# Nanobody variants against a virulence factor domain

The target is a virulence factor domain-containing protein from an Actinomycetes bacterium.

Target sequence: MIRWRDIPAQVIARRGRDTARRLMPESFQEAIDAAAMVAGLTGSDEYAASFRTERRPCGEDLEAEAEAAYQRLLAEWTPEVLRAAVRSGGLREGGAG

Starting nanobody, numbered sequentially along the chain: QVQLVETGGGLVQAGGSLRLSCATSGFTVSKNVAGWYRQAPGKERELVASIFSLGSTNYADSVKGRFTISRDNAKNTISLEMNSLKPDDTAVYYCNIVDRFTGEKLNWGQGTQVTVSS

Folding the sequences together gives this model.
């Protein structure tokens, strides 16, 4: 998974040269933009440095794995959770504490 | 292979206007995060303006109301319209672009010189 701070941006399932990916909905990108402004991370160096890659093992069906992870993130990142993360500058609940 | 080319600089009298352009090949400007920066002699490079994935903009306080950043997806360019120029705006101006999904940032280009005479 690739995220900006804690906000998910995309899911990639990869095996060798084969990949499957899901881009999070535009509402997530809207949240990332707003969070960057809240956090004052508006320069390209600061914005780029806040991207994070989280890796974990996945099964053989890359399309199914990417879709499952995408749906799990959608369920986890409700509009309310996204709005809270925007207010915290891209940190999910508890990141401020 | 992916390169940034800044153009549109020059010498202008205070109160004048310039329009800078940033072109790139192999890296789309559409929906990516872009910014204009400047570096005056003996100073660090500073952010002037940013345009985010969905078009929200941010400006340094020193240029608010005078400068406008914009994106032209058809020409694959980022522009900076500079009005009411002041001698303090004298600098080399650079653009940069960040991939909104990966965080990949392009190397800095050569920049374009803006000189504002009093």
């Amino acid at each position: 998974m690739i995220r900006w701070r804690d906000i998910p941006a995309q899911v990639i399932a990869r095996r060798g040269r084969d990949t499957a990916r899901r881009l999070m909905p535009e509402s997530f990108q809207e949240a990332i933009d707003a969070a960057a402004m809240v956090a004052g991370l508006t320069g390209s160096d600061e914005y780029a440095a806040s991207f994070r890659t989280e890796r974990r093992p996945c099964g053989e069906d890359l399309e199914a794995e990417a879709e499952a992870a995408y749906q799990r993130l959608l369920a986890e990142w409700t509009p309310e959770v996204l709005r809270a993360a925007v207010r915290s500058g891209g940190l999910r609940e508890g990141g401020a504490g | 292979q992916v390169q940034l080319v800044e153009t549109g600089g020059g010498l202008v009298q205070a109160g004048g206007s310039l329009r800078l352009s940033c072109a790139t090949s192999g890296f789309t400007v559409s929906k990516n995060v872009a910014g204009w920066y400047r570096q005056a002699p003996g100073k660090e490079r500073e952010l002037v303006a940013s345009i985010f994935s969905l078009g929200s903009t941010n400006y340094a306080d020193s240029v608010k109301g005078r400068f406008t950043i914009s994106r032209d997806n058809a020409k694959n360019t980022i522009s900076l319209e500079m009005n009411s120029l002041k001698p303090d705006d004298t600098a080399v101006y650079y653009c940069n672009i960040v991939d909104r999904f990966t965080g990949e940032k392009l190397n800095w280009g050569q920049g374009t010189q803006v000189t504002v005479s009093s």

Every structure and binding outcome here is computed, not measured.

## Variant 1

Problem: Which way do the binder replacements Asn58 to Ser (CDR2) and Gly103 to Asp (CDR3) shift predicted affinity?

Solution: Downward, so the starting design remains the incumbent, the best so far. Asn58 hydrogen-bonds to target Thr42, while Gly103 grazes target Ala48 and Phe51. The variant has no reliable pose, and neither replacement can be singled out.

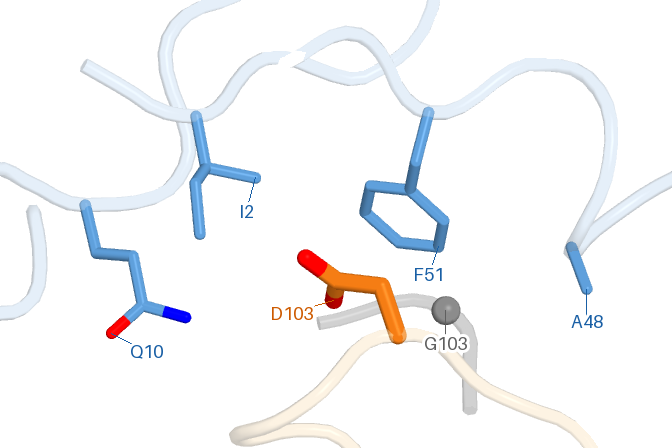
Gly103 to Asp near target Ala48 and Phe51, with the old side chain gray, the new orange and target residues blue. Here and below, any dashes link polar atoms that lie close in one sampled model; a bond that most other predictions lack is treated as absent in the text.

## Variant 2

Problem: How would you describe the impact of Ser53 to Tyr (CDR2) on binding?

Solution: Negative, most likely. Ser53 hydrogen-bonds to target Gln29 and Asp33. Tyrosine keeps a hydroxyl but carries it on a bulky ring, probably beyond those partners, and the pose becomes uncertain.

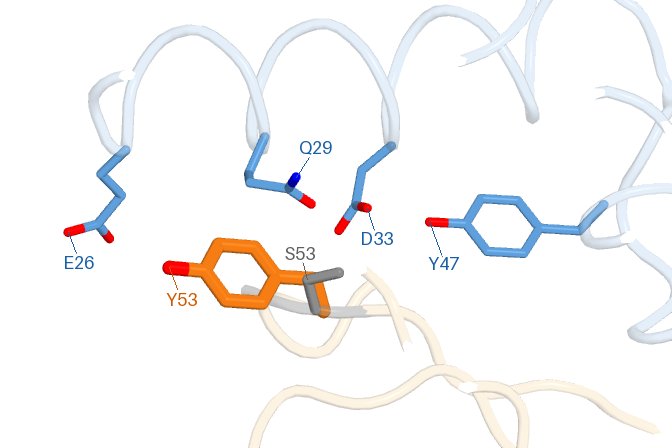
Ser53 to Tyr near target Gln29 and Asp33.

## Variant 3

Problem: Do Leu54 to Ala (CDR2) and Val98 to Leu (CDR3) improve binding?

Solution: No, predicted binding worsens. Leu54 touches target Glu30, and Val98 nestles against target Ser44, Tyr47 and Ala48. Leucine may crowd that patch, but paired replacements and an unreliable pose leave the cause open.

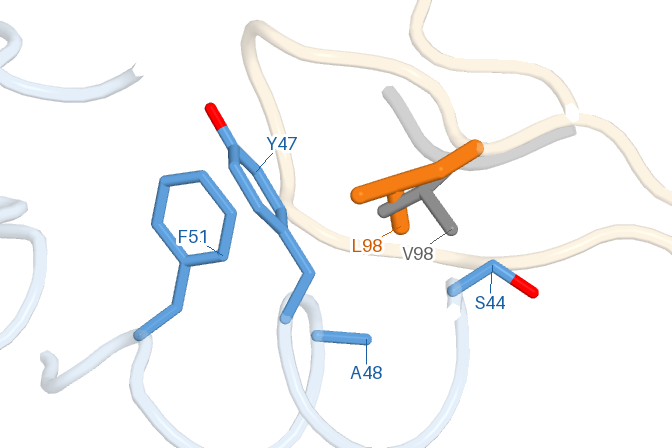
Val98 to Leu near target Ser44, Tyr47 and Ala48.

## Variant 4

Problem: With Ser56 to Phe and Asn58 to Ser, both in CDR2, is the variant stronger or weaker than the incumbent?

Solution: Neither; it is predicted to bind about equally and is not kept. Phe56 still meets target Met37, and Ser58 preserves the hydrogen bond to target Thr42, which apparently accepts either polar side chain.

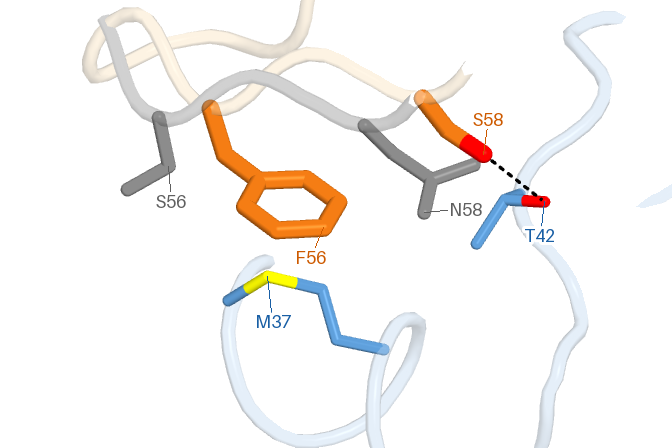
Asn58 to Ser and Ser56 to Phe near target Met37 and Thr42.

## Variant 5

Problem: Can you tell whether Phe52 to His (CDR2) improves affinity?

Solution: Yes, predicted affinity rises greatly, making this the incumbent. Histidine keeps phenylalanine's contacts with target Asp33, Ala36, Met37 and Thr42 but leaves target Tyr47. Binder Val33, Ala34 and Leu47 now reach target Ser44, while binder Tyr37 loses its hydrogen bonds there. The smaller side chain may let the binder settle differently.

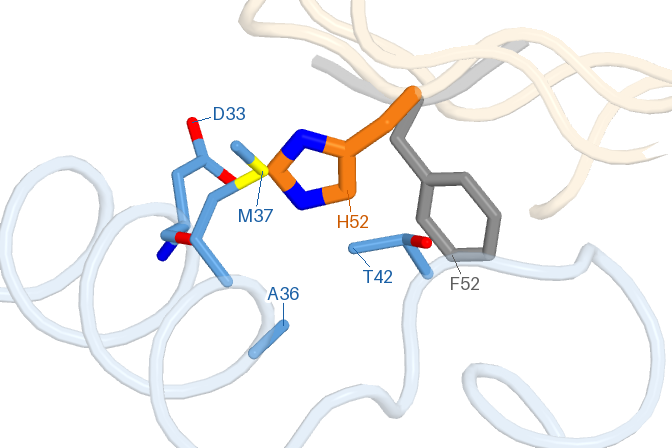
Phe52 to His near target Asp33, Ala36, Met37 and Thr42, with the old binder laid onto the new pose.

## Variant 6

Problem: Which way do Ser56 to Ile (CDR2) and Arg100 to Ser (CDR3) shift affinity?

Solution: Sharply downward in the prediction, with no dependable pose. Ser56 touches target Met37, while Arg100 now forms a salt bridge with target Glu26 and lies against target Gln29. Serine lacks arginine's charge and reach, a plausible cause, though isoleucine may contribute.

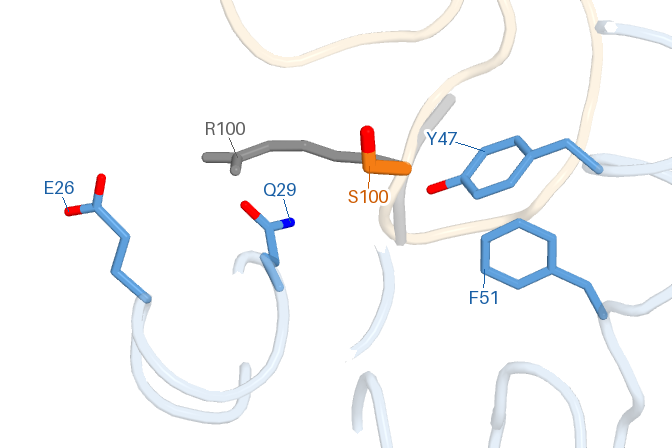
Arg100 to Ser near target Glu26 and Gln29.

## Variant 7

Problem: What impact do Ser50 to Ala, Ser53 to Tyr (both CDR2) and Gly103 to Leu (CDR3) have?

Solution: Strongly negative, most likely. The serines hydrogen-bond to target Ser44 and Asp33 respectively. Alanine removes a hydroxyl, and the other replacements add bulk. The pose is uncertain and the blame cannot be divided.

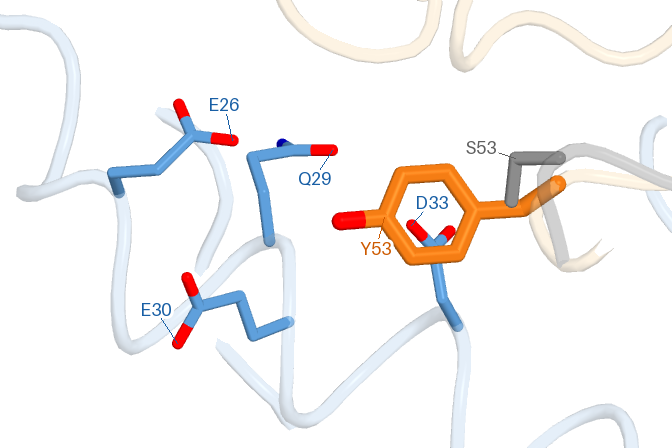
Ser53 to Tyr near target Gln29 and Asp33, with the variant laid onto the earlier pose.

## Variant 8

Problem: Does Gly103 to Tyr (CDR3) improve binding?

Solution: No, predicted binding is far worse, and no clear pose emerges. Glycine only brushes target Ala48 and Phe51, so lost contacts explain little. The loop may need its flexibility or small size, which also fits the aspartate and leucine variants.

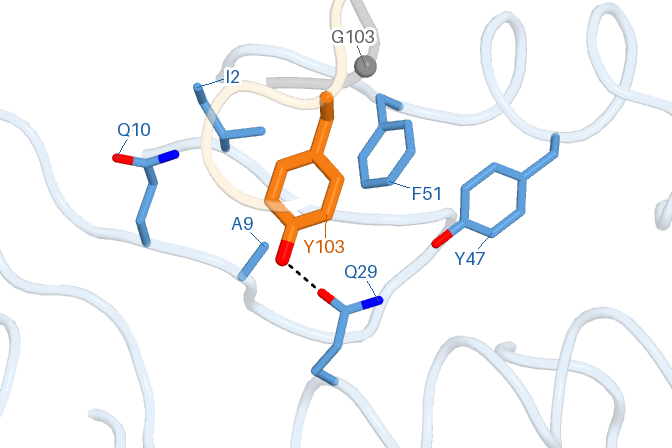
Gly103 to Tyr near target Gln10, Tyr47 and Phe51.

## Variant 9

Problem: Do Ser50 to Arg (CDR2), Phe101 to Gln and Gly103 to Leu (both CDR3) give a stronger or weaker binder?

Solution: A much weaker one, by prediction, without a trustworthy pose. Phe101 rests against target Leu23 and Gln29, and glutamine gives up its hydrophobic ring. Bulk at binder positions 50 and 103 could matter just as much.

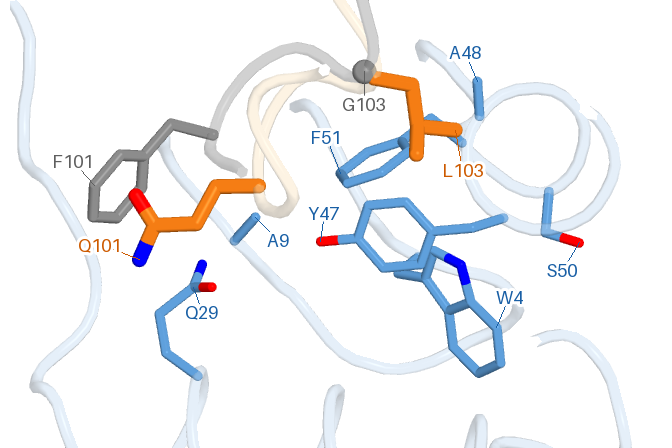
Phe101 to Gln and Gly103 to Leu near target Ala9, Gln29 and Phe51, with the variant laid onto the earlier pose.

## Variant 10

Problem: Can you tell whether Ser53 to Tyr improves affinity now that the binder carries His52?

Solution: No, predicted affinity drops steeply and the pose is again unresolved. Ser53 still hydrogen-bonds to target Asp33, and the ring seems ill-suited in either background.

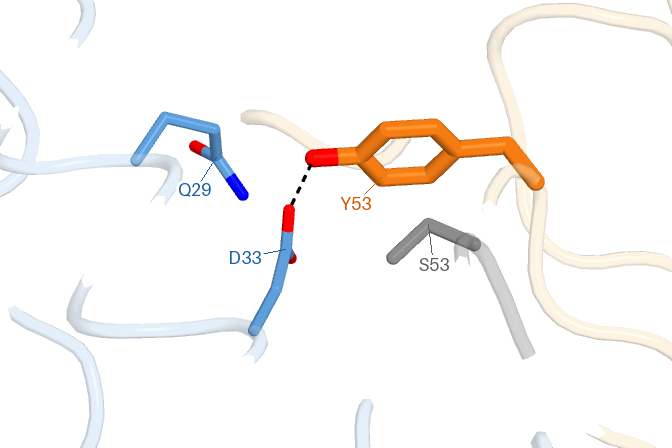
Ser53 to Tyr beside target Gln29 and Asp33.

## Variant 11

Problem: Which way does Arg100 to Gln (CDR3) shift affinity?

Solution: Far downward, according to the prediction. Glutamine still touches target Gln29 but loses the backbone hydrogen bond to it and the salt bridge to target Glu26. This lone replacement suggests that length and polarity cannot substitute for positive charge.

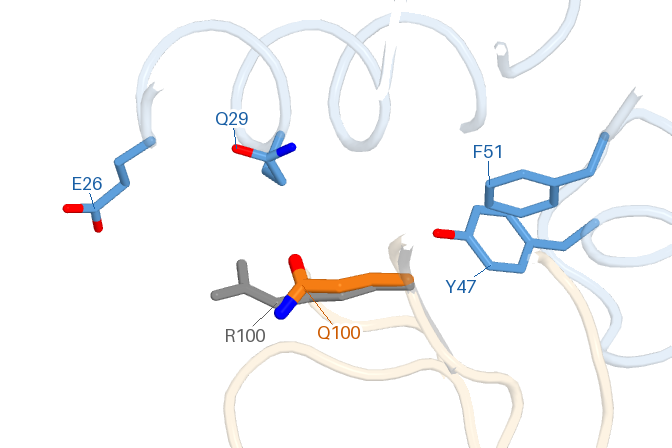
Arg100 to Gln near target Glu26 and Gln29.

## Variant 12

Problem: How would you describe the impact of Phe101 to Tyr and Lys105 to Phe, both in CDR3?

Solution: Positive, most likely, and this becomes the incumbent. Tyr101 retains the contacts with target Leu23 and Gln29 and the backbone hydrogen bond to target Gln10, and adds packing against target Ala9 and Gln10. Phe105 trades a salt bridge with target Asp45 for contact with target Ser44 and Ala48. Broader packing may outweigh that loss and the loss of binder Lys31's salt bridge, but neither replacement earns credit alone.

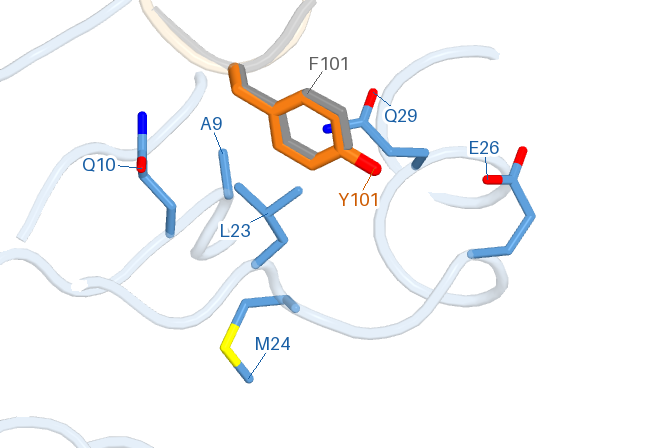
Phe101 to Tyr near target Ala9, Gln10, Leu23 and Gln29.

## Variant 13

Problem: Do Ser50 to Thr (CDR2), Arg100 to Gln and Tyr101 to Ser (both CDR3) improve binding?

Solution: No, predicted binding is much worse, and the pose is unreliable. Losing Arg100's charge was already costly alone. Ser101 also removes the ring against target Leu23, and Thr50 adds a branch beside target Gly43 and Ser44.

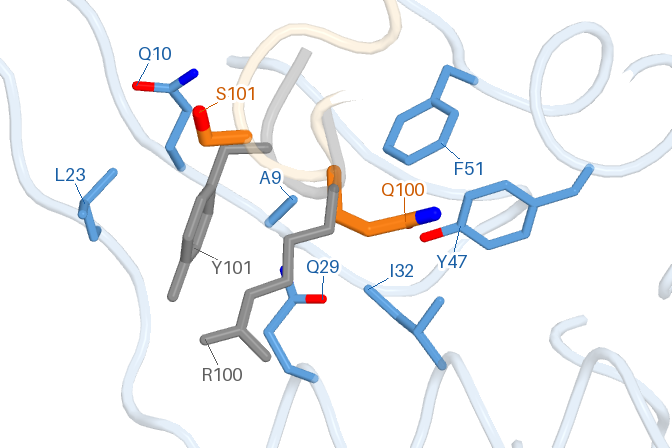
Arg100 to Gln and Tyr101 to Ser near target Gln10, Leu23 and Gln29, with the variant laid onto the earlier pose.

## Variant 14

Problem: Do Ser56 to Phe (CDR2) and Thr102 to Ser (CDR3) give a stronger or weaker binder?

Solution: Neither; predicted binding is comparable, and the incumbent stands. Phe56 extends from target Met37 to Thr42, while Ser102 only skims target Ile2, which threonine presses against. Both changes appear tolerated.

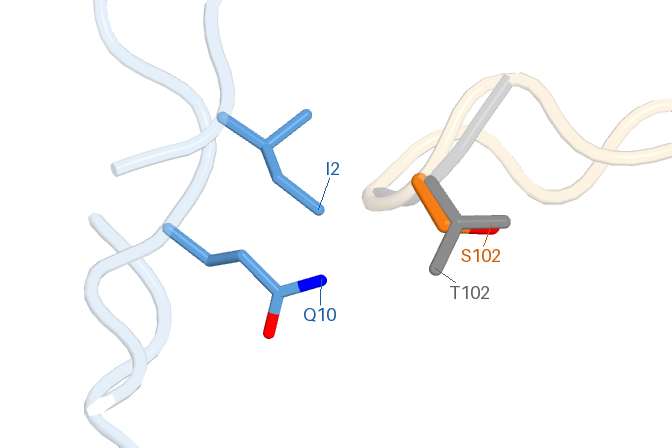
Thr102 to Ser near target Ile2 and Gln10.

## Variant 15

Problem: Can you tell whether Val33 to Ile (CDR1), Arg100 to Leu and Tyr101 to Arg (both CDR3) improve affinity?

Solution: No, predicted affinity falls heavily, with no credible pose. Binder Val33 sits against target Ser44 and Tyr47, where isoleucine adds bulk. Leu100 cannot form the salt bridge to target Glu26, and an arginine next door, replacing the ring, does not rescue this combination.

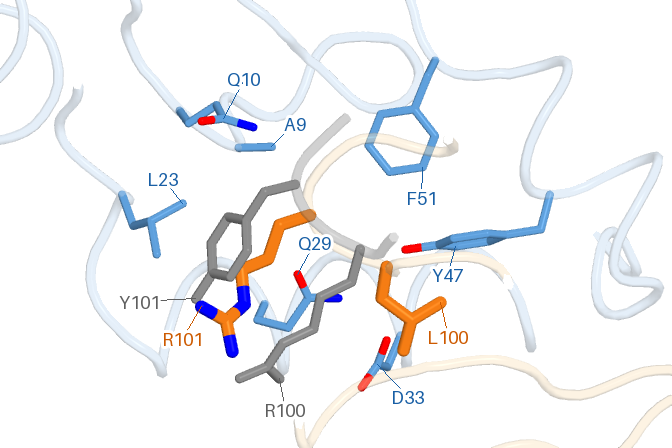
Tyr101 to Arg and Arg100 to Leu near target Gln10, Leu23 and Gln29.

## Variant 16

Problem: Which way does His52 to Val (CDR2) shift affinity?

Solution: Neither way; it is likely unchanged, and His52 stays. Valine keeps contact with target Thr42 but loses target Ala36, Met37 and Asp33, including a hydrogen bond to the Asp33 backbone. New contacts from binder Tyr37, Leu47 and Ser50 may compensate. Histidine's earlier benefit may therefore come mostly from removing phenylalanine's bulk.

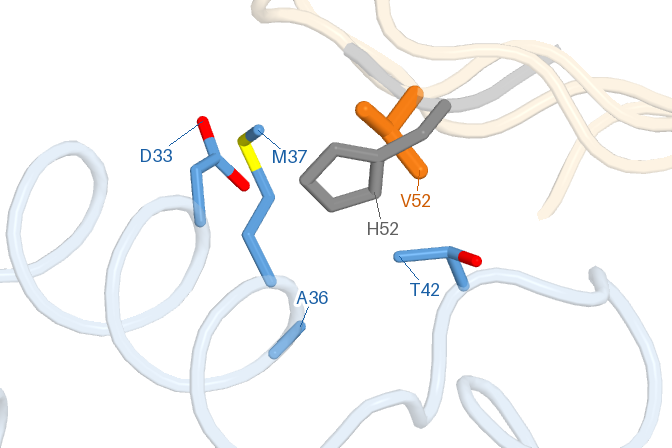
His52 to Val near target Asp33, Ala36, Met37 and Thr42.

## Variant 17

Problem: What is the impact of Ser50 to Arg (CDR2) alone?

Solution: Strongly negative, most likely, with the pose left in doubt. Ser50 lies against the target's Gly43 and Ser44, probably leaving no room for arginine. Variants containing alanine or threonine also fared badly, though each carried other replacements.

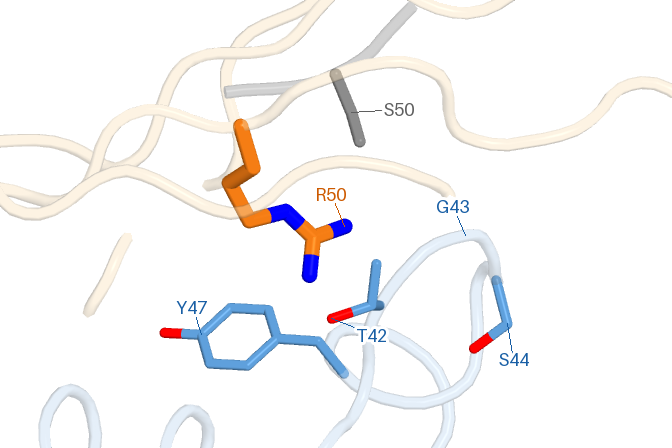
Ser50 to Arg near target Gly43 and Ser44.

## Variant 18

Problem: Does Thr102 to Ser (CDR3) alone improve binding?

Solution: No, it is predicted to be roughly neutral and is not kept. Contact with target Ile2 loosens, while binder Lys31 regains its salt bridge to target Glu26. Threonine's methyl group seems dispensable.

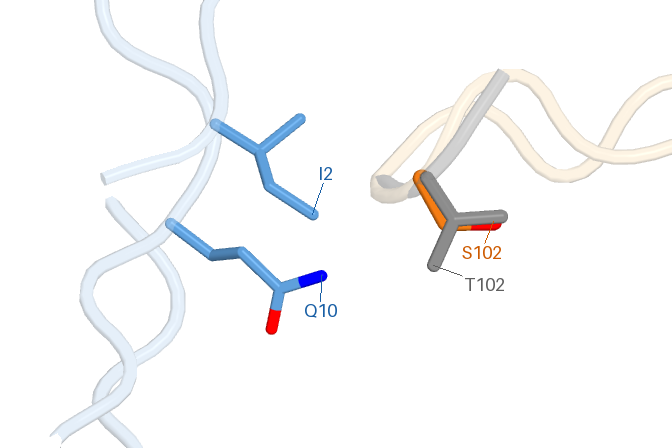
Thr102 to Ser beside target Ile2 and Gln10.

## Variant 19

Problem: Do Leu54 to Ser, Ser56 to Phe (both CDR2) and Thr102 to Ser (CDR3) give a stronger or weaker binder?

Solution: A stronger one, by prediction, and all three are kept. Leu54 leans on target Asp33 and Met37, whereas serine merely grazes Met37. Phe56 covers target Met37 and Thr42, and Ser102 skims target Ile2. The last two replacements were neutral in Variant 14, pointing to Ser54 in this setting. The contacts do not explain the gain, though serine may better suit the acidic target Asp33.

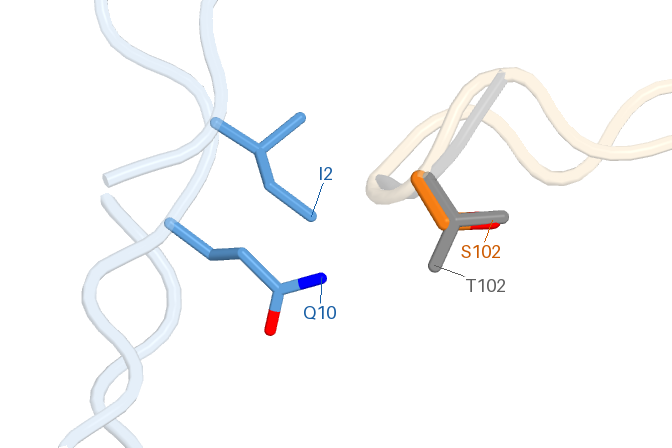
Thr102 to Ser with target Ile2 and Gln10.

## What the target wants

Variant 19 is the best design overall, predicted to bind far better than the start, with a confidently modelled interface. It carries Phe52 to His, Leu54 to Ser, Ser56 to Phe, Phe101 to Tyr, Thr102 to Ser and Lys105 to Phe.

Final sequence: QVQLVETGGGLVQAGGSLRLSCATSGFTVSKNVAGWYRQAPGKERELVASIHSSGFTNYADSVKGRFTISRDNAKNTISLEMNSLKPDDTAVYYCNIVDRYSGEFLNWGQGTQVTVSS

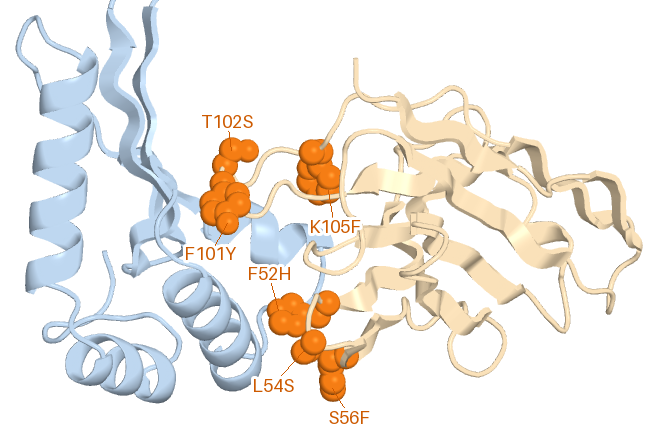
The final complex, target pale blue and binder pale orange, with side chains that differ from the start as orange spheres.

In the binder's CDR2, the predictions favor small serines at 50 and 53, facing target Ser44 and Asp33, and a side chain smaller than phenylalanine at 52. Ser54 is favored alongside Phe56, which covers target Met37 and Thr42.

In CDR3, they favor Arg100 opposite target Glu26, an aromatic ring at 101 against target Leu23 and Gln29, and glycine at 103. Phe105, beside target Ser44 and Ala48, is favored together with Tyr101. Binder positions 58 and 102 appear to tolerate serine.

The predictions weigh most clearly against removing the charge at binder position 100 and against bulky side chains at 50, 53 and 103.